A lone tryptophan sits among the helices, strands and loops that form the binding site on this target, a MaoC-like domain-containing protein from Alphaproteobacteria. The binder is a 79-residue minibinder. All structures and binding effects here are computed, and none is measured.

Target sequence: MPYFEDMNIGDRRELGSFTFTPEGIKAFAAKFDPQPFHLDEEAGRHSVFGGLAASGWHVAATYMRLTVASFQREAAELAARGEKPIVSGPSPGFRELKWLKPVLAGDTLTYVSEITSKRPLESRPQFGFVGFYNTGVNQRGELAFSFMGSVFAARRPIS

Starting binder: SAFEKLADELAEMSYEELEDYLKENGVNVDELPDYYKEKLRQMFDYRIPGSSDFDYDDEDYGEDNRYMFTMFVLALDLD

Each candidate is built on the best design so far and compared with it. Substitutions are always in the binder, and carry forward only when the candidate improves predicted binding.

## Candidate 1: D64S, N65R

In binder helix 4, D64 has no stable contact with the target, and N65 rests against target P92. The pair is predicted to boost binding greatly, and both substitutions carry forward.

S64 lies against target G93 and F94 and hydrogen-bonds to the F94 backbone, while the new arginine bonds to the backbone of target P92. Nearby, binder Y61 settles onto the same loop, and binder E59 forms a salt bridge with target R95. Pairing with this loop's exposed backbone probably helps, though neither substitution can be credited alone.

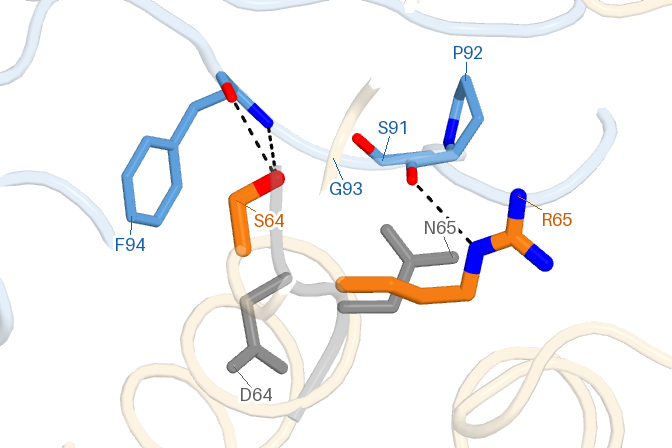
D64S and N65R beside target S91, P92, G93 and F94, with old side chains gray, new ones orange and target residues blue. Dashes in these pictures mark polar contacts in a single prediction; a bond that most other predictions lack is treated as absent in the text.

## Candidate 2: L74Q, L78M

Binder L74 touches target F28, F32 and A61, and binder L78 touches target F28, A61 and R65. Predicted binding is essentially unchanged, so neither substitution is kept.

Q74 holds both phenylalanines but loses A61. M78 adds target T62 but gives up a hydrogen bond from its backbone to target R65. Gains and losses may cancel.

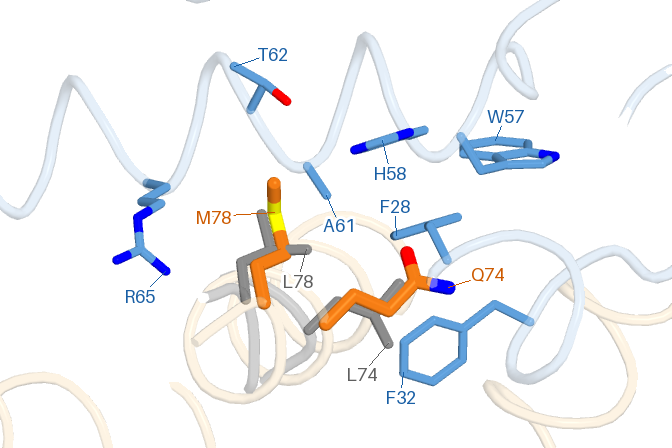
L74Q and L78M near target F28, F32, A61, T62 and R65.

## Candidate 3: N25Q, L74Q, L78M

The same leucine substitutions come with a change at binder N25, which hydrogen-bonds to target K31. By the model, this candidate is about as likely to bind as the best design so far, which stays in place.

Q25 only grazes K31, and M78 reaches target T62 while retaining its backbone bond. The N25 hydrogen bond appears to matter little.

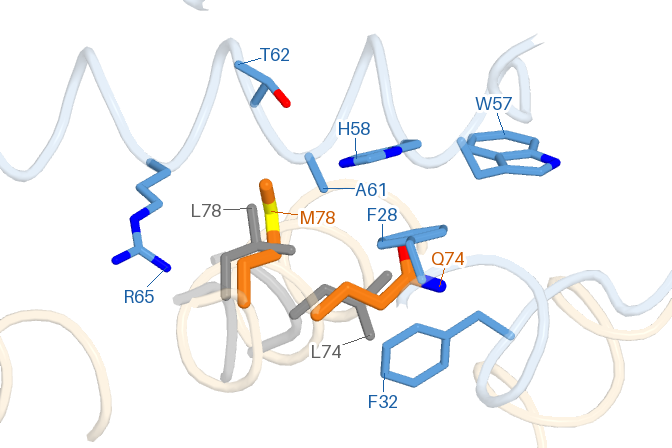
L74Q and L78M with target F28, F32, W57, T62 and R65.

## Candidate 4: D57E, E59G, D60H

In the binder's acidic loop, D57 brushes target R119 and F129, E59 pairs with target R95, and D60 lies at the edge of that arginine. The candidate is predicted to bind worse.

E57 gains a salt bridge to target R119 and a hydrogen bond to target S123, H60 stays peripheral, and G59 loses the R95 bridge. That loss, or the flexibility of glycine, may outweigh the gains.

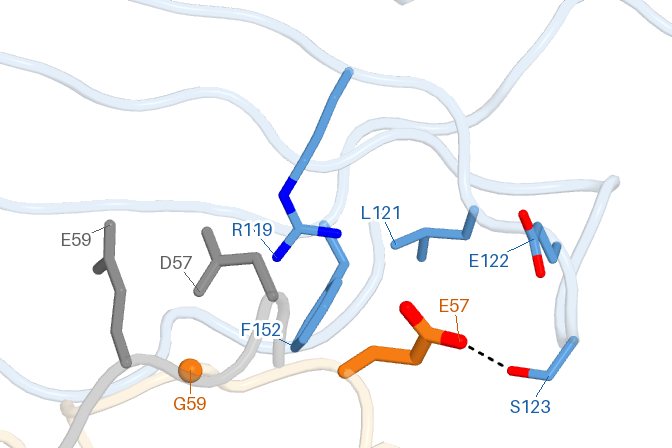
D57E and E59G near target R119, L121, S123 and F152, with the old binder overlaid on the new pose.

## Candidate 5: D55R, Y67A, L76A

Binder Y67 leans on target F94. Binder D55 only skims target S123 and F152, as binder L76 does target R65. Together the substitutions are predicted to diminish binding sharply.

A67 still touches F94, but R55 and A76 have no lasting contacts. Trimming large side chains from helix 4 could weaken its packing, and the charge reversal could also contribute.

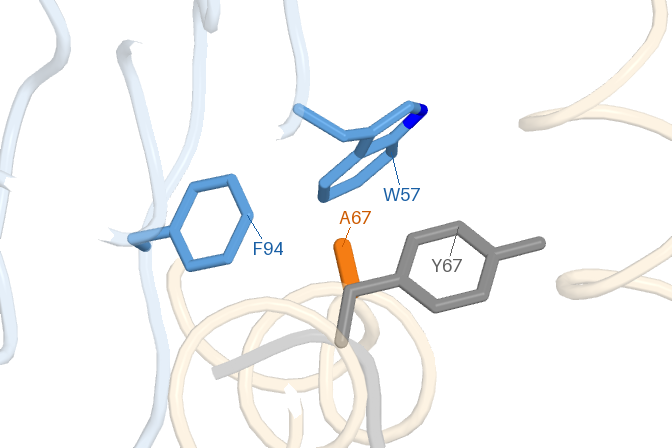
Y67A beside target W57 and F94.

## Candidate 6: Y35W, Y67A, A75E

Y35, in binder helix 3, covers target V68, F71, Q72 and A75. Binder Y67 meets target F94, and binder A75 sits against target M64 and R65. The model makes this candidate far less likely to bind.

W35 trades target V68 for P85, A67 stays on F94, and E75 gains a salt bridge with target R65. That bridge may not repay the cost of crowding a charge against nonpolar residues and replacing both tyrosines.

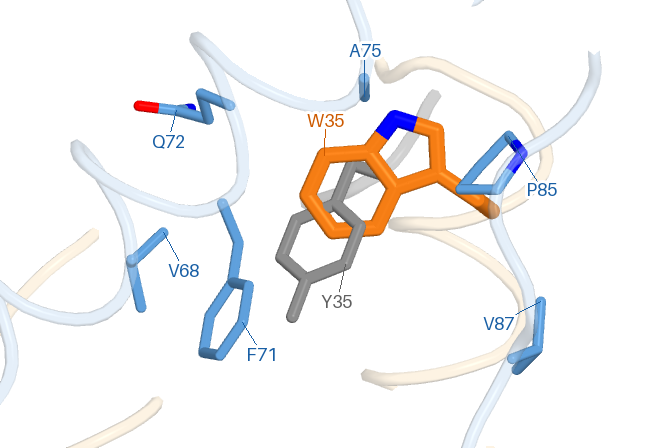
Y35W among target V68, F71, Q72, A75 and P85.

## Candidate 7: P33L, Y67F

Binder P33, in a loop, touches target Q72, while binder Y67 touches target F94. Much worse binding is predicted.

The binder cannot be placed reliably on the target, so no contacts can explain the result. The rigidity of proline or the tyrosine hydroxyl might matter, but both ideas are tentative.

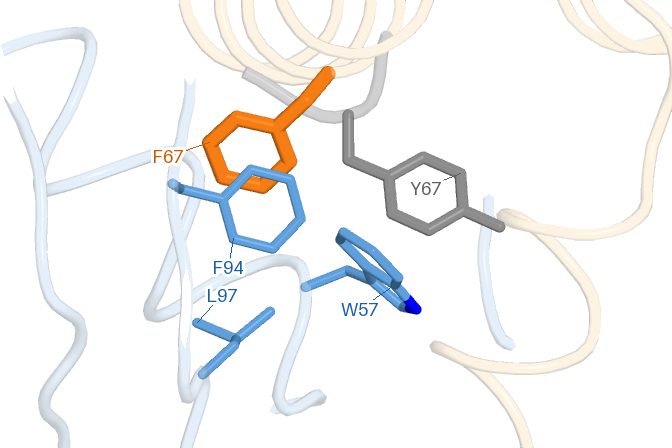
Y67F near target W57, F94 and L97.

## Candidate 8: F3Y, D58M

F3, in binder helix 1, lies against the site's tryptophan, target W57. Binder D58 scarcely reaches target R119. This pair is predicted to diminish binding.

Y3 keeps W57, adds target W99 and hydrogen-bonds to the backbone of target G56. M58 finds target P92 and F152. However, binder A2 and L6 both leave target F32, which suggests an unfavorable shift of helix 1.

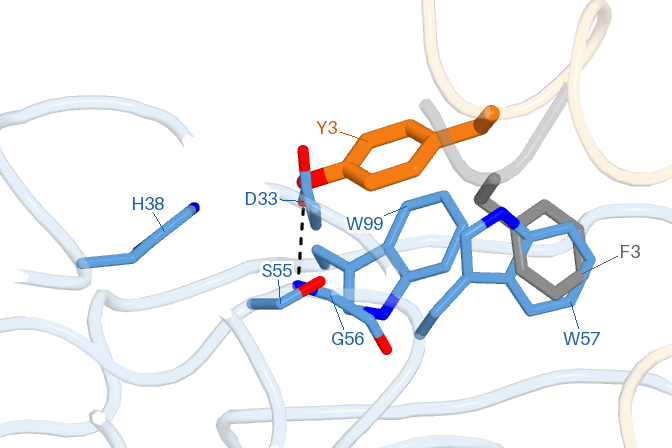
F3Y near target G56, W57 and W99, with the old binder overlaid on the new pose.

## Candidate 9: Y35A, F54Y, A75F

Binder Y35 covers the helical patch around target F71, binder F54 reaches from a loop to target R124 and F152, and binder A75 faces target M64 and R65. By the model, binding becomes much less likely.

A35 loses its hold on the patch. Y54 contacts target P90, F127 and F152, and F75 exchanges target M64 for V68. The uncovered patch and the added bulk at binder position 75 are both plausible causes.

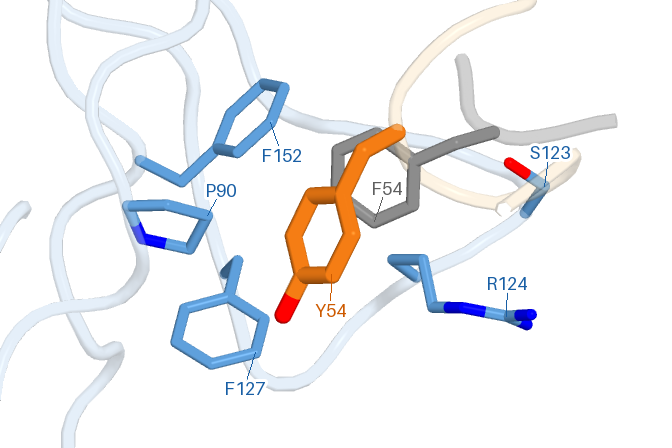
F54Y among target P90, R124, F127 and F152.

## Candidate 10: Y35A, Y61M, A75D

Binder Y35 and A75, both facing a target helix, change along with binder Y61, which runs along target P92 to R95 and hydrogen-bonds to target S150. The result is predicted to bind far worse.

M61 keeps the loop contacts but lacks the hydrogen bond, and A35 again disengages. D75 forms a salt bridge with target R65 but leaves target M64. The charge pair seems a poor exchange for what is lost.

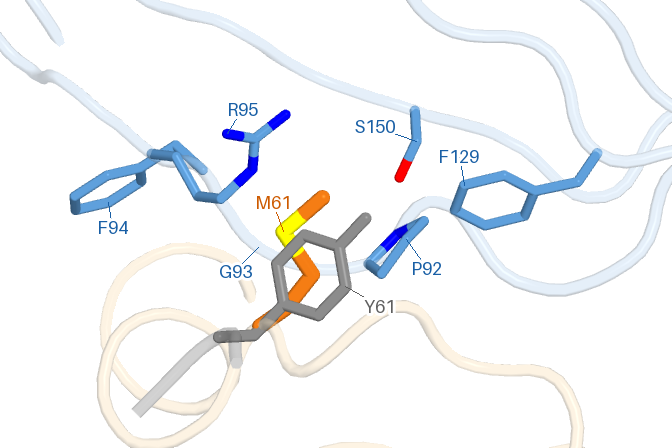
Y61M beside target P92, G93, F94, R95 and S150.

## Candidate 11: K39H, F54W, D77Y

Binder K39 hydrogen-bonds to target S88 and G89, binder F54 touches target R124 and F152, and binder D77 forms a salt bridge with target K31. The combination is less likely to bind, by the model.

H39 preserves the hydrogen bonds, and W54 spreads onto target G89, P90 and F127. Y77 loses the bridge and only brushes target F32, while binder L74 slips off target A61. The larger rings may disturb the fit, but the contacts single out no cause.

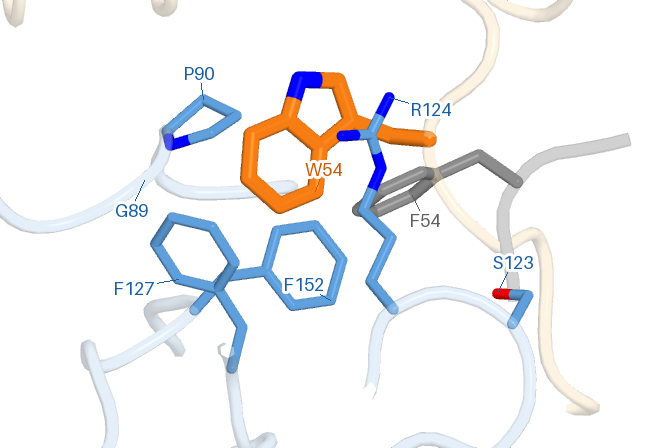
F54W among target G89, P90, R124, F127 and F152.

## Candidate 12: D57L, L76W

Both binder residues are marginal contacts, D57 with target R119 and F129, and L76 with target R65. Replacing them is predicted to diminish binding greatly.

L57 reaches target F152, and W76 reaches target V68. Meanwhile binder Y35 loses target F71 and Q72, and binder P33 also leaves Q72. The tryptophan may be pushing helix 3 from its seat.

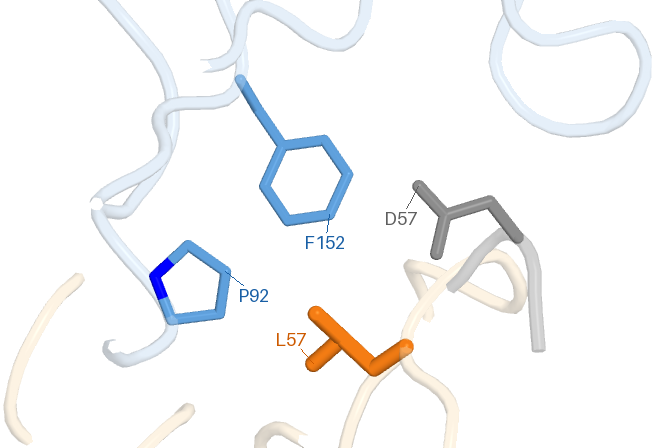
D57L near target P92 and F152, with the old binder overlaid on the new pose.

## Candidate 13: Q42F, S64Y

Binder Q42 hydrogen-bonds to the target backbone at S88, and binder S64 does so at target F94. This candidate is predicted to bind much worse.

F42 stays against target G89 and P90, and Y64 against F94, but both hydrogen bonds vanish, as does the salt bridge to target R95. This stretch of backbone probably suits polar partners better than bulky rings.

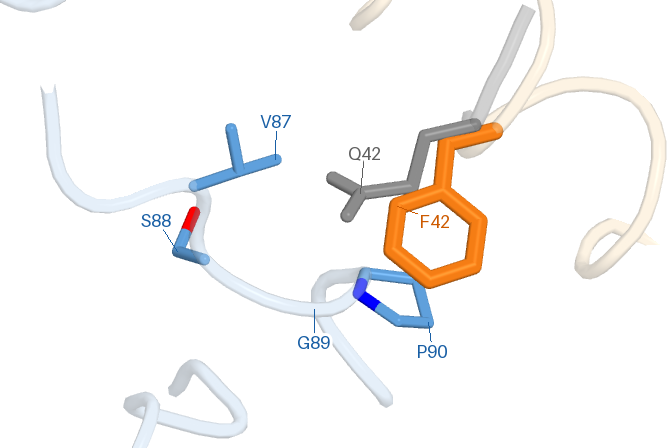
Q42F beside target V87, S88, G89 and P90.

## Candidate 14: Y36H, R65M, A75E

Binder Y36 rests on target V68 and Q72, binder R65 bonds to the backbone of target P92, and the backbone of binder A75 bonds to target R65. The model finds binding far less likely.

H36 keeps the same neighbors. M65 and E75 remain in contact but lose those hydrogen bonds, and E75 makes no salt bridge this time. Lost bonds and an unpaired charge could account for the drop.

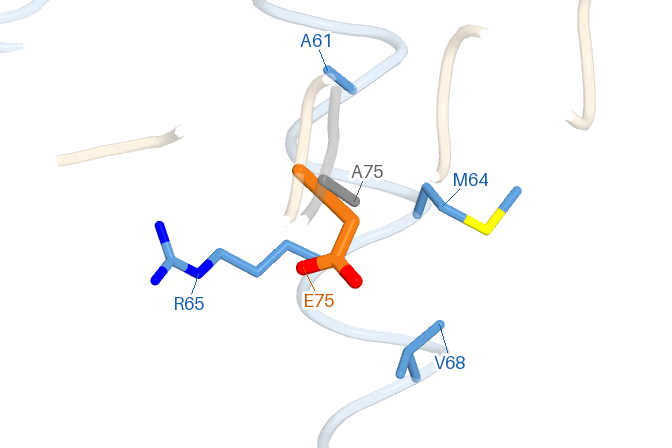
A75E against target A61, M64, R65 and V68.

## Candidate 15: A2M, P33T, Y35H

Binder A2 touches target F32, while binder P33 and Y35 meet the helix around target Q72. These substitutions are predicted to diminish binding steeply.

M2 adds target P34 and a backbone hydrogen bond with F32. T33, however, loses contact, and H35 touches only target P85. As with tryptophan and alanine at position 35, incomplete coverage of the helical patch is a likely contributor.

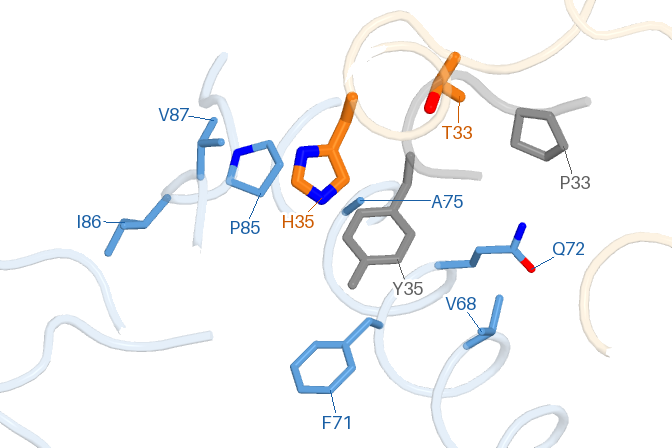
Y35H and P33T near target V68, F71, Q72, A75 and P85.

## Candidate 16: D57I, D60N

Binder D57 makes glancing contact with target R119 and F129, as binder D60 does with target R95. The pair is predicted to bind worse.

I57 settles on target F129 and F152, and N60 remains peripheral, but binder E59 loses its bridge to R95. Removing these acids may alter the loop's shape or weaken its attraction to the target's arginines.

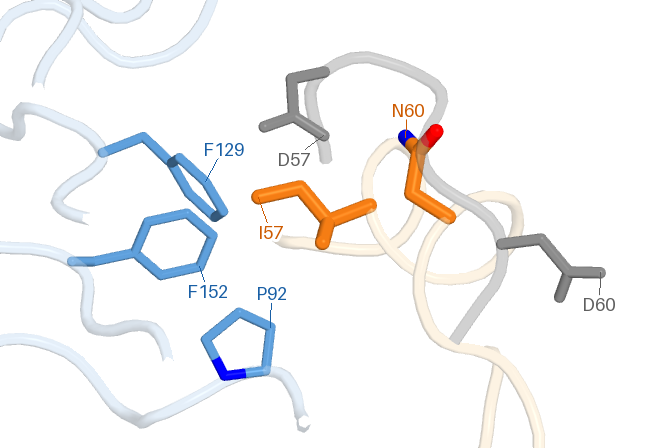
D57I and D60N near target P92, F129 and F152, with the old binder overlaid on the new pose.

## Candidate 17: L74Q, D77V, L78M

Binder L74 and L78 share target F28 and A61, and binder D77 pairs with target K31. This set is predicted to boost binding, and all three substitutions are kept.

Q74 lies on target F28 and F32, M78 adds target T62, and V77 exchanges the salt bridge for contact with F32. Candidate 2 differs only in lacking D77V, so valine makes the difference in this setting. A compact nonpolar side chain probably suits the F32 ring, which the tyrosine of candidate 11 hardly engages.

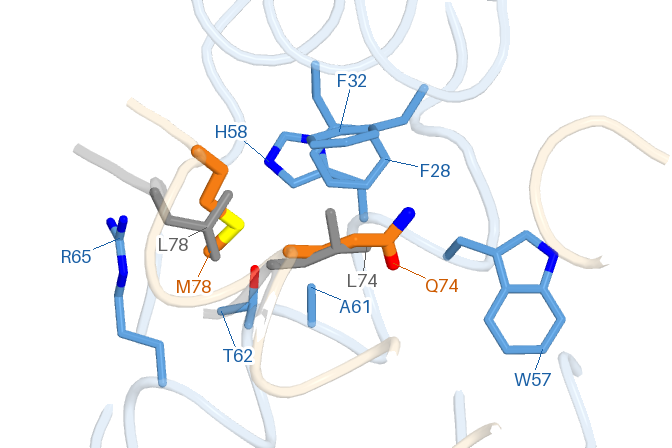
L74Q and L78M beside target F28, F32, A61, T62 and R65.

## The overall best

Candidate 17 is the best design, carrying D64S, N65R, L74Q, D77V and L78M. It is predicted to bind far better than the start, and its interface is modelled with confidence.

Final binder: SAFEKLADELAEMSYEELEDYLKENGVNVDELPDYYKEKLRQMFDYRIPGSSDFDYDDEDYGESRRYMFTMFVQALVMD

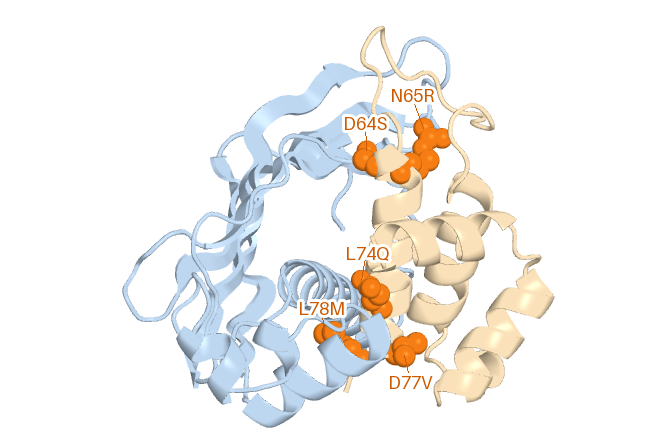
The whole final complex, with the target pale blue, the binder pale orange and side chains that differ from the start as orange spheres.

## What this target wants

The predictions favor polar side chains that hydrogen-bond along the target loop from S88 to F94, as binder K39, Q42, S64 and R65 do. Binder Y61 lies along that loop, and an acid at binder position 59 pairs with target R95.

Elsewhere they favor well-fitted nonpolar contact. Binder P33, Y35 and Y36 cover the helix around target V68 and Q72, binder F3 and M71 meet target W57, binder F72 meets target M64, and binder F54 meets target F152. Near target F28 and F32, the preferred combination is binder V77 with Q74 and M78.

Most substitutions come in groups, so the cautions are inferences. The predictions favor keeping tyrosine at binder positions 35 and 67, alanine at 75 and aspartate at 57. They argue against bulky rings at binder positions 42, 64 and 76, and against adding a contact or salt bridge at the expense of the existing fit.